# Designing a minibinder for a DUF2147 domain-containing protein

A methionine in a loop of the target, a DUF2147 domain-containing protein from Candidatus Yanofskybacteria, offers a binder both a hydrophobic side chain and a backbone to hydrogen-bond with. Phenylalanines and acidic residues make up much of the remaining site. All structures and binding outcomes here are computational estimates, and none has been measured.

Target sequence: MKKEYFLKCWVGPGMFPDERSICFKDKDGNDISGFVWAGAVDEENGLVRVDICNETLDVFLVTNGGWELFMSRRVWVPKDAIVIKNKEK

Starting 90-residue binder: MSEEERLEFLLFLAERMVRRVRRLGRDIAGIDINPAYKRYFAEHGVDVEGLDSNLDVAIALLEHVKRRAKSPEQRRAIQEMIDEARRLQQ

Predicted starting complex, target first:
């Protein structure tokens, strides 16, 4: 069973052509921002692909191997900020 | 955003520019930074209008942050990044 996890986020132009800026809220409502490879972003739906590193009842610890966040590397986010998609193949 | 947090953000952006050149190689022609970021730098006291490369922009940002750094340790760390950026220009 393969699942893909996506984090709801605002998406904007990156600093460089091959990236996008993103902004989202952590579990405490703080703004988290940074940059990520454009290929990891679904701009139309405001989603960025993430990996789940850990979880509790209410939150996920998420990361992306290529994102560069200001003052963060892995972020706890509310589970309702995550969209799960089943990858058929 | 506090003055200290703004300086940390400028440092973050400068480090990203140095990493980009290291990753892509020395012979990047010109500058590929989104122009909105050049305006952002100017609004915060870093004039990069006459500069022609990502590394020149990064060095200008690093010098700006270094002048405002409060500890010798911070200044040394920033200077090391400036030295690396200049080596990449060679």
């Amino acid at each position: 069973m393969k699942k893909e996890y996506f984090l709801k986020c605002w998406v904007g132009p990156g600093m460089f052509p091959d990236e996008r800026s993103i902004c989202f809220k952590d579990k405490d409502g703080n703004d988290i921002s940074g940059f990520v490879w454009a290929g990891a972003v679904d701009e139309e739906n405001g989603l960025v692909r993430v990996d789940i590193c850990n979880e509790t009842l209410d939150v996920f610890l998420v990361t992306n191997g290529g994102w560069e966040l200001f003052m963060s590397r892995r972020v706890w986010v509310p589970k309702d900020a995550i969209v799960i998609k089943n990858k058929e193949k | 955003m506090s003055e200290e947090e703004r300086l940390e953000f400028l440092l973050f952006l400068a480090e990203r520019m140095v990493r980009r050149v290291r990753r892509l190689g020395r012979d990047i022609a010109g500058i590929d930074i989104n122009p909105a970021y050049k305006r952002y730098f100017a609004e915060h006291g870093v004039d990069v209008e006459g500069l022609d490369s990502n590394l020149d922009v990064a060095i200008a940002l690093l010098e700006h942050v270094k002048r405002r750094a409060k500890s010798p340790e911070q200044r040394r760390a920033i200077q090391e990044m400036i030295d690396e950026a200049r080596r990449l220009q060679q």

The binder's first helix lays Leu13 and Met17 against that methionine, target Met15, while binder Glu5, Glu8, Phe9 and Phe12 gather around target Phe70. Binder Arg16, Arg19 and Arg20 form salt bridges to the acidic residues. Binder Asn34, in a loop, and Tyr37, in the second helix, meet target Gly14 and Met15.

Every swap is made in the binder, on the best design so far, called the current lead. The starting design is the first lead.

## The methionine loop and its surroundings

Swapping glutamate 8 to aspartate, phenylalanine 9 to leucine, arginine 20 to phenylalanine and tyrosine 37 to alanine is predicted to weaken binding sharply. No reliable placement emerges. Phenylalanine cannot keep Arg20's salt bridge to target Asp18, and alanine lacks the ring that covers target Gly14, Met15 and Phe35. Either loss could matter, as could the smaller side chains beside target Phe70.

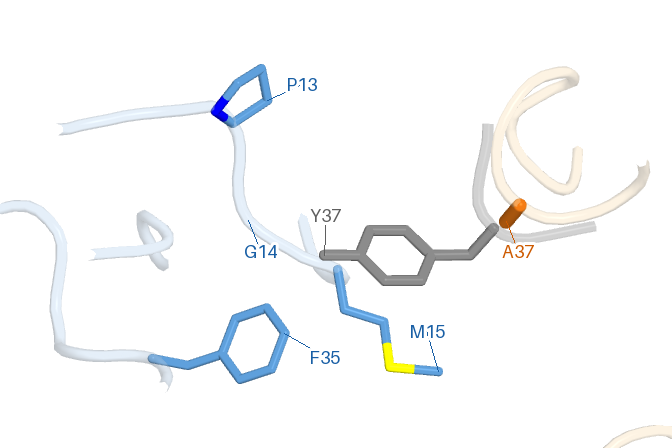
Tyrosine 37 (gray) to alanine (orange), overlaid on the earlier pose, with target Pro13, Gly14, Met15 and Phe35 (blue). Dashes in these pictures mark polar contacts in a single prediction; the description keeps to bonds found in a majority of the models.

By the model's reckoning, the design with lysine 38 to arginine and histidine 44 to asparagine binds about as well as the current lead, which stays. Neither second-helix position makes lasting contact with the target before or after.

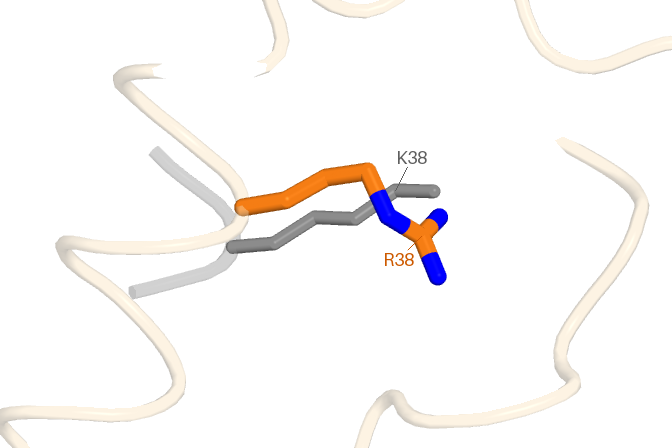
Lysine 38 to arginine, with no target residue near enough to draw.

Relative to the current lead, methionine 17 to isoleucine with leucine 24 to glutamate is expected to bind better, and both swaps carry forward. Ile17 keeps target Met15 but loses target Phe16, while position 24 remains off the interface. Binder Arg16 gains contact with target Met15, binder Ile31 reaches target Phe16, and binder Tyr37 hydrogen-bonds to the backbone of target Pro13, although binder Asp32 leaves target Pro17. The shorter, branched isoleucine may let its neighbors settle closer, but neither swap is tested alone.

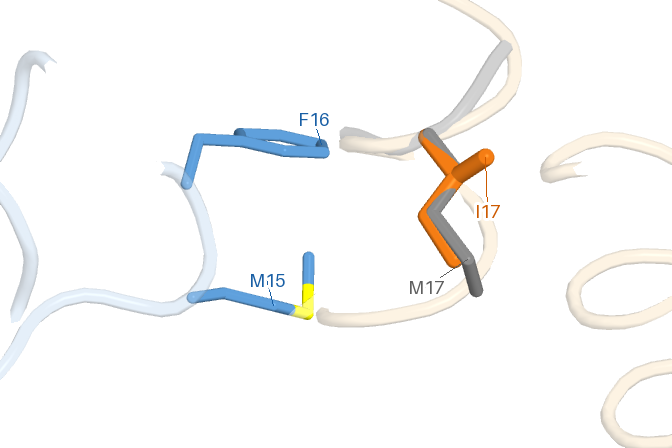
Methionine 17 to isoleucine, beside target Met15 and Phe16.

Swapping phenylalanine 9 to tyrosine, lysine 38 to leucine, leucine 51 to alanine and alanine 77 to glutamate improves predicted binding, making this design the current lead. Tyr9 keeps an aromatic ring against target Phe70, and the other swapped positions have no steady target partner. Target Phe16 regains binder Ile17 and loses binder Ile31. These contacts do not clearly explain the gain.

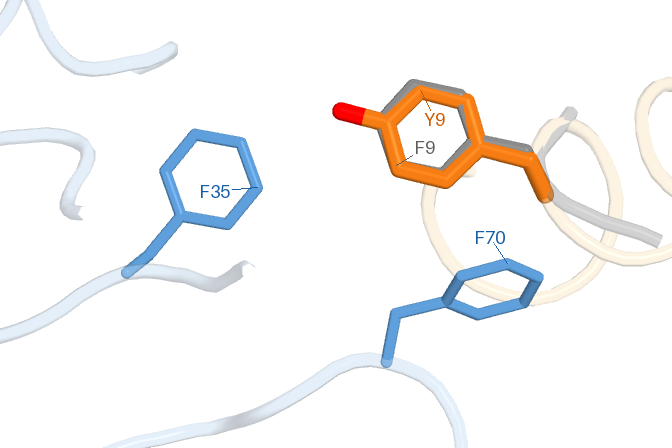
Phenylalanine 9 to tyrosine, with target Phe35 and Phe70.

## Binder Arg16 and the target's glutamates

By the model's reckoning, the design with glutamate 8 to arginine, arginine 16 to glutamine, isoleucine 17 to alanine and aspartate 32 to arginine is a far weaker binder than the current lead. Neutral Gln16 keeps target Phe35 but loses the salt bridges to target Glu19 and Glu68. Ala17 only grazes target Met15, Arg8 leaves target Phe70, and Arg32 merely brushes the methionine loop. The binder shifts, plausibly because charge pairing and hydrophobic packing suffer together.

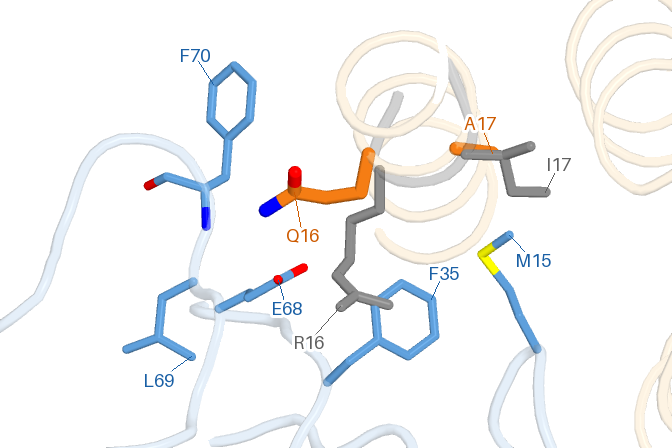
Arginine 16 to glutamine and isoleucine 17 to alanine, with the old binder overlaid on the new pose near target Met15, Phe35 and Glu68.

Relative to the current lead, combining glutamate 8 to valine, arginine 16 to glutamine, arginine 19 to phenylalanine and isoleucine 33 to valine is expected to give much poorer binding. The model cannot place this design with confidence. In the lead, both arginines pair with target Glu68 and binder Ile33 touches target Phe16, so lost positive charge is a likely contributor, perhaps alongside looser packing.

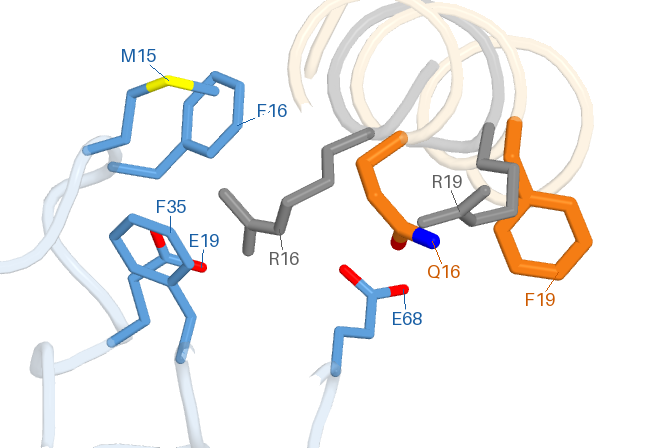
Arginine 16 to glutamine and arginine 19 to phenylalanine, overlaid on the earlier pose near target Glu19, Phe35 and Glu68.

Swapping leucine 13 to histidine, arginine 16 to valine, aspartate 32 to proline and phenylalanine 41 to isoleucine greatly weakens predicted binding. With no dependable pose, the explanation rests on the old contacts. Histidine brings polarity where Leu13 meets target Met15 and Phe35, valine cannot form salt bridges, and proline may distort the binder's loop.

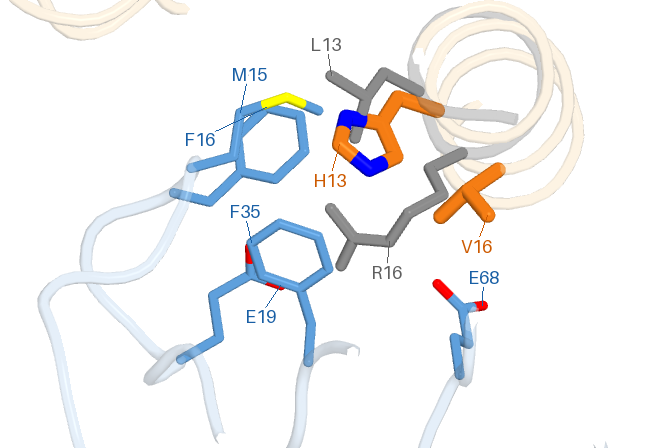
Arginine 16 to valine and leucine 13 to histidine, overlaid on the earlier pose near target Met15, Glu19, Phe35 and Glu68.

The design with arginine 16 to isoleucine, arginine 20 to methionine, asparagine 34 to leucine and tyrosine 37 to arginine is, by the model's reckoning, a much weaker binder. Its position is uncertain. The swaps remove charged partners of target Asp18, Glu19 and Glu68, along with the ring against target Met15. Leucine also cannot reproduce Asn34's side-chain hydrogen bond to the backbone of target Gly14.

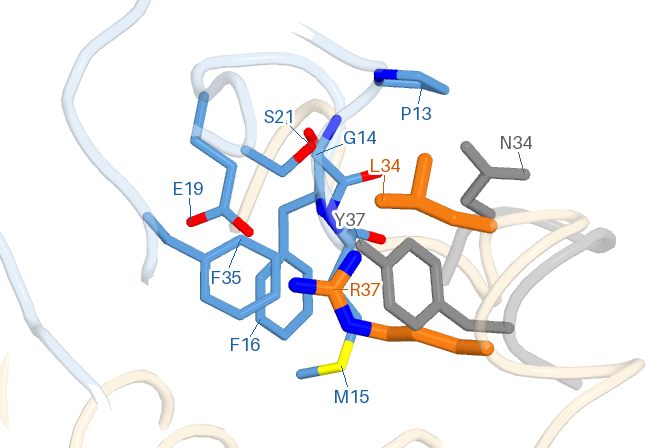
Tyrosine 37 to arginine and asparagine 34 to leucine, overlaid on the earlier pose near target Pro13, Gly14, Met15 and Phe35.

## The edges of the site

Relative to the current lead, glutamate 8 to isoleucine with aspartate 32 to tryptophan is expected to bind about the same, and neither is kept. Ile8 still rests on target Phe70. Trp32 lies against target Phe16, whereas Asp32 in this lead touches target Pro17. Neither acid forms a salt bridge, which may explain why their charges seem dispensable.

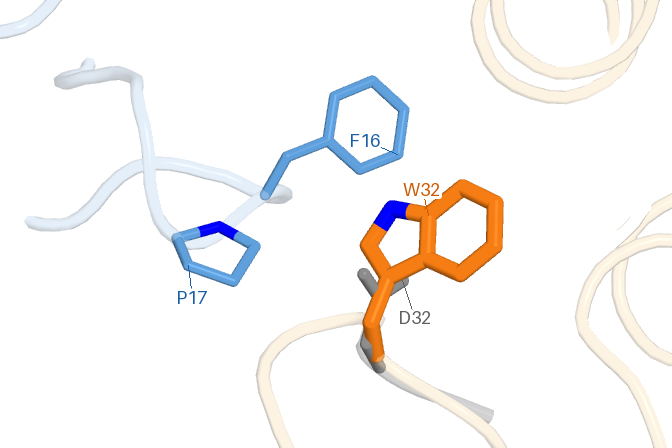
Aspartate 32 to tryptophan, with target Phe16 and Pro17.

Swapping leucine 13 to asparagine, arginine 20 to tyrosine, arginine 23 to lysine and tyrosine 37 to phenylalanine is computed to weaken binding severely. Asn13 loses target Phe35, Tyr20 loses the salt bridge to target Asp18, and Phe37 keeps its packing but lacks the hydroxyl that bonds to target Pro13. Position 23 stays off the interface. New contacts from binder Ile33 and Phe41 to target Met15 apparently do not compensate.

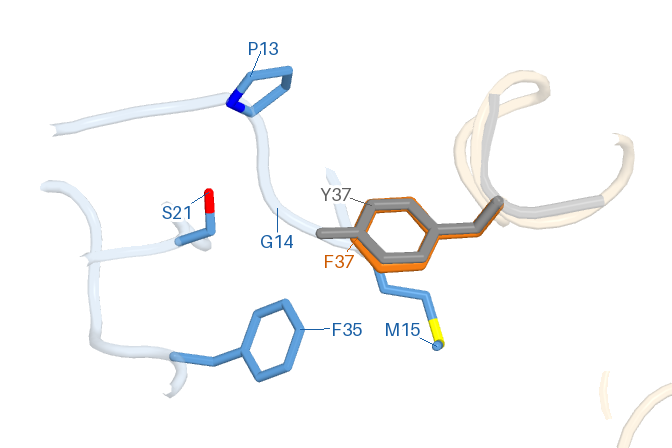
Tyrosine 37 to phenylalanine, with target Pro13, Gly14, Met15 and Phe35.

By the model's reckoning, arginine 19 to tyrosine with arginine 20 to tyrosine makes a far weaker binder than the current lead. The salt bridges to target Glu68 and Asp18 disappear, and Tyr19 finds no steady partner. Tyr20 still touches target Phe16, now joined by binder Asp32, which suggests that packing cannot replace charge pairing here.

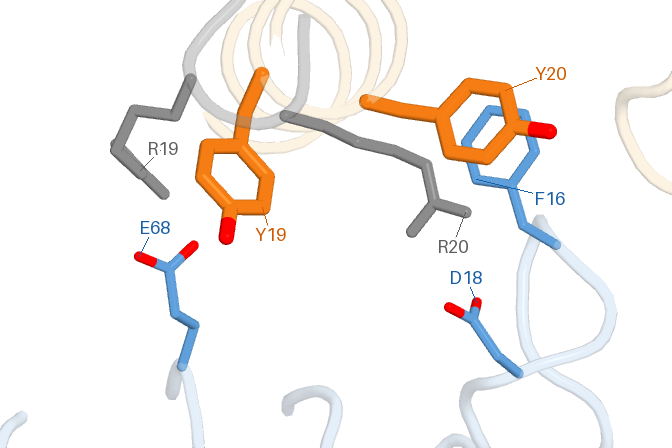
Arginines 19 and 20 to tyrosine, with target Phe16, Asp18 and Glu68.

## Target Phe35 and the loop from Glu68 to Phe70

Relative to the current lead, phenylalanine 12 to tryptophan with phenylalanine 41 to asparagine is predicted to bind much worse. Like Phe12, Trp12 spans target Phe35, Glu68, Leu69 and Phe70, while Asn41 gives up a faint contact with target Met15. Elsewhere, binder Ile17 and Ile33 lose target Phe16, and binder Asn34 loses its backbone hydrogen bond to target Met15. The bulkier ring may pry the binder away, or losing Phe41 may loosen its fold.

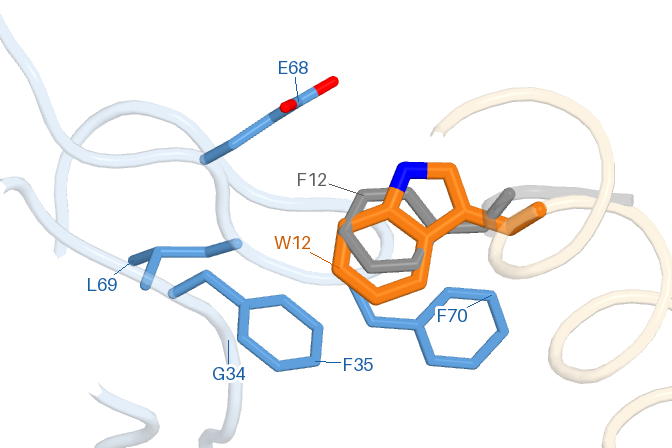
Phenylalanine 12 to tryptophan, with target Phe35, Glu68, Leu69 and Phe70.

Swapping phenylalanine 12 to histidine and arginine 20 to tyrosine sharply weakens modelled binding. The binder shifts, His12 retains only target Phe70, and Tyr20 keeps target Phe16 without bridging to target Asp18. A smaller, more polar ring probably suits position 12 poorly, though the lost salt bridge may share the blame.

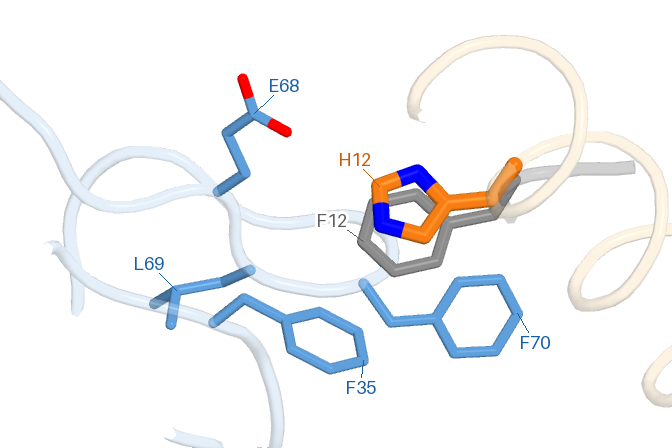
Phenylalanine 12 to histidine, with target Phe35, Glu68, Leu69 and Phe70.

By the model's reckoning, the design with glutamate 8 to lysine, tyrosine 9 to asparagine, phenylalanine 12 to methionine and aspartate 32 to glutamate is a much weaker binder. Lys8 leaves target Phe70, Asn9 only skims it, and Met12 touches nothing else on the target. Glu32 trades target Pro17 for target Phe16. The flexible replacements seem unable to match the broad surface of the aromatic rings.

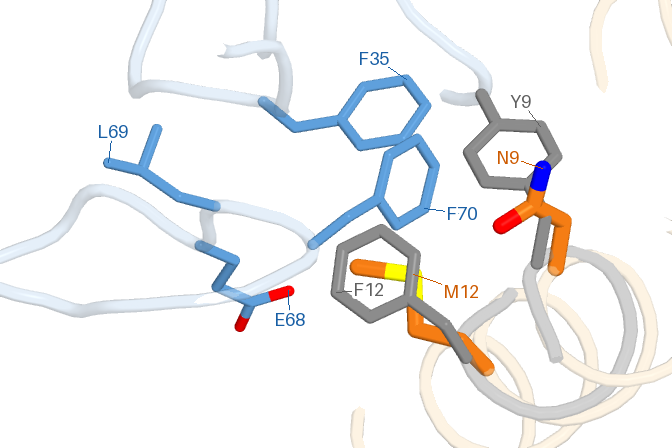
Phenylalanine 12 to methionine and tyrosine 9 to asparagine, with target Phe35, Glu68, Leu69 and Phe70.

Relative to the current lead, the design with glutamate 8 to leucine, tyrosine 9 to leucine, phenylalanine 12 to proline and asparagine 54 to tyrosine is expected to bind far worse. Neither leucine holds target Phe70, which becomes Pro12's sole target partner. Proline may also bend the helix. Tyr54 makes fuller contact with target Phe16 than asparagine does, apparently without offsetting these losses.

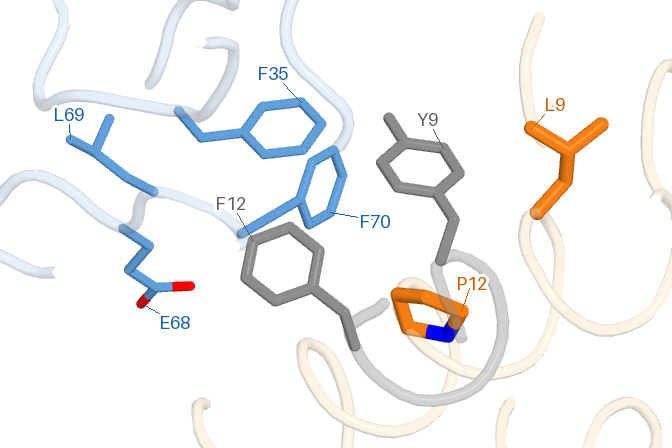
Phenylalanine 12 to proline and tyrosine 9 to leucine, with target Phe35, Glu68, Leu69 and Phe70.

Swapping arginine 16 to methionine, isoleucine 17 to threonine, arginine 19 to glutamate and isoleucine 33 to glutamate is predicted to weaken binding greatly. No trustworthy pose results. Methionine cannot keep Arg16's salt bridges, and the new glutamate at binder position 19 may repel target Glu68. Polar groups also replace the isoleucines that cover target Phe16.

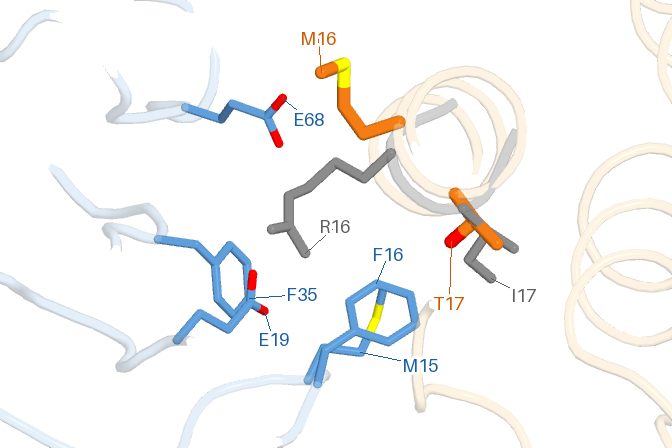
Arginine 16 to methionine and isoleucine 17 to threonine, overlaid on the earlier pose near target Met15, Phe16, Glu19 and Glu68.

## The whole interface

The best design is the fourth, which has a confidently modelled interface and is predicted to bind better than the start. It carries methionine 17 to isoleucine and leucine 24 to glutamate, followed by phenylalanine 9 to tyrosine, lysine 38 to leucine, leucine 51 to alanine and alanine 77 to glutamate.

Final sequence: MSEEERLEYLLFLAERIVRRVRREGRDIAGIDINPAYLRYFAEHGVDVEGADSNLDVAIALLEHVKRRAKSPEQRREIQEMIDEARRLQQ

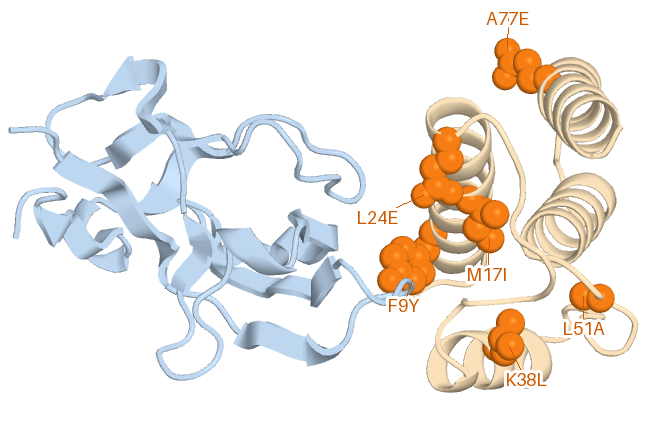
The final complex, with the target pale blue, the binder pale orange and side chains that differ from the start as orange spheres.

The predictions favor a helix that combines hydrophobic packing with positive charge, although grouped swaps leave each position's share uncertain. Binder position 12 suits a phenylalanine reaching from target Phe35 to Phe70, supported by an aromatic ring at position 9. Binder Leu13 and Ile17 supply nonpolar cover for target Met15. Arginines are favored at binder position 16 for target Glu19 and Glu68, at 19 for target Glu68, and at 20 for target Asp18. Beyond that helix, binder Ile33 covers target Phe16, while binder Asn34 and Tyr37 hydrogen-bond to the backbone of the methionine loop.

Binder positions 8, 32, 38 and 44 appear to tolerate some change. The predictions argue against removing the interface arginines, putting polar groups on the hydrophobic patch, resizing Phe12 or replacing it with proline, and giving up the side chains that bond to the target's backbone.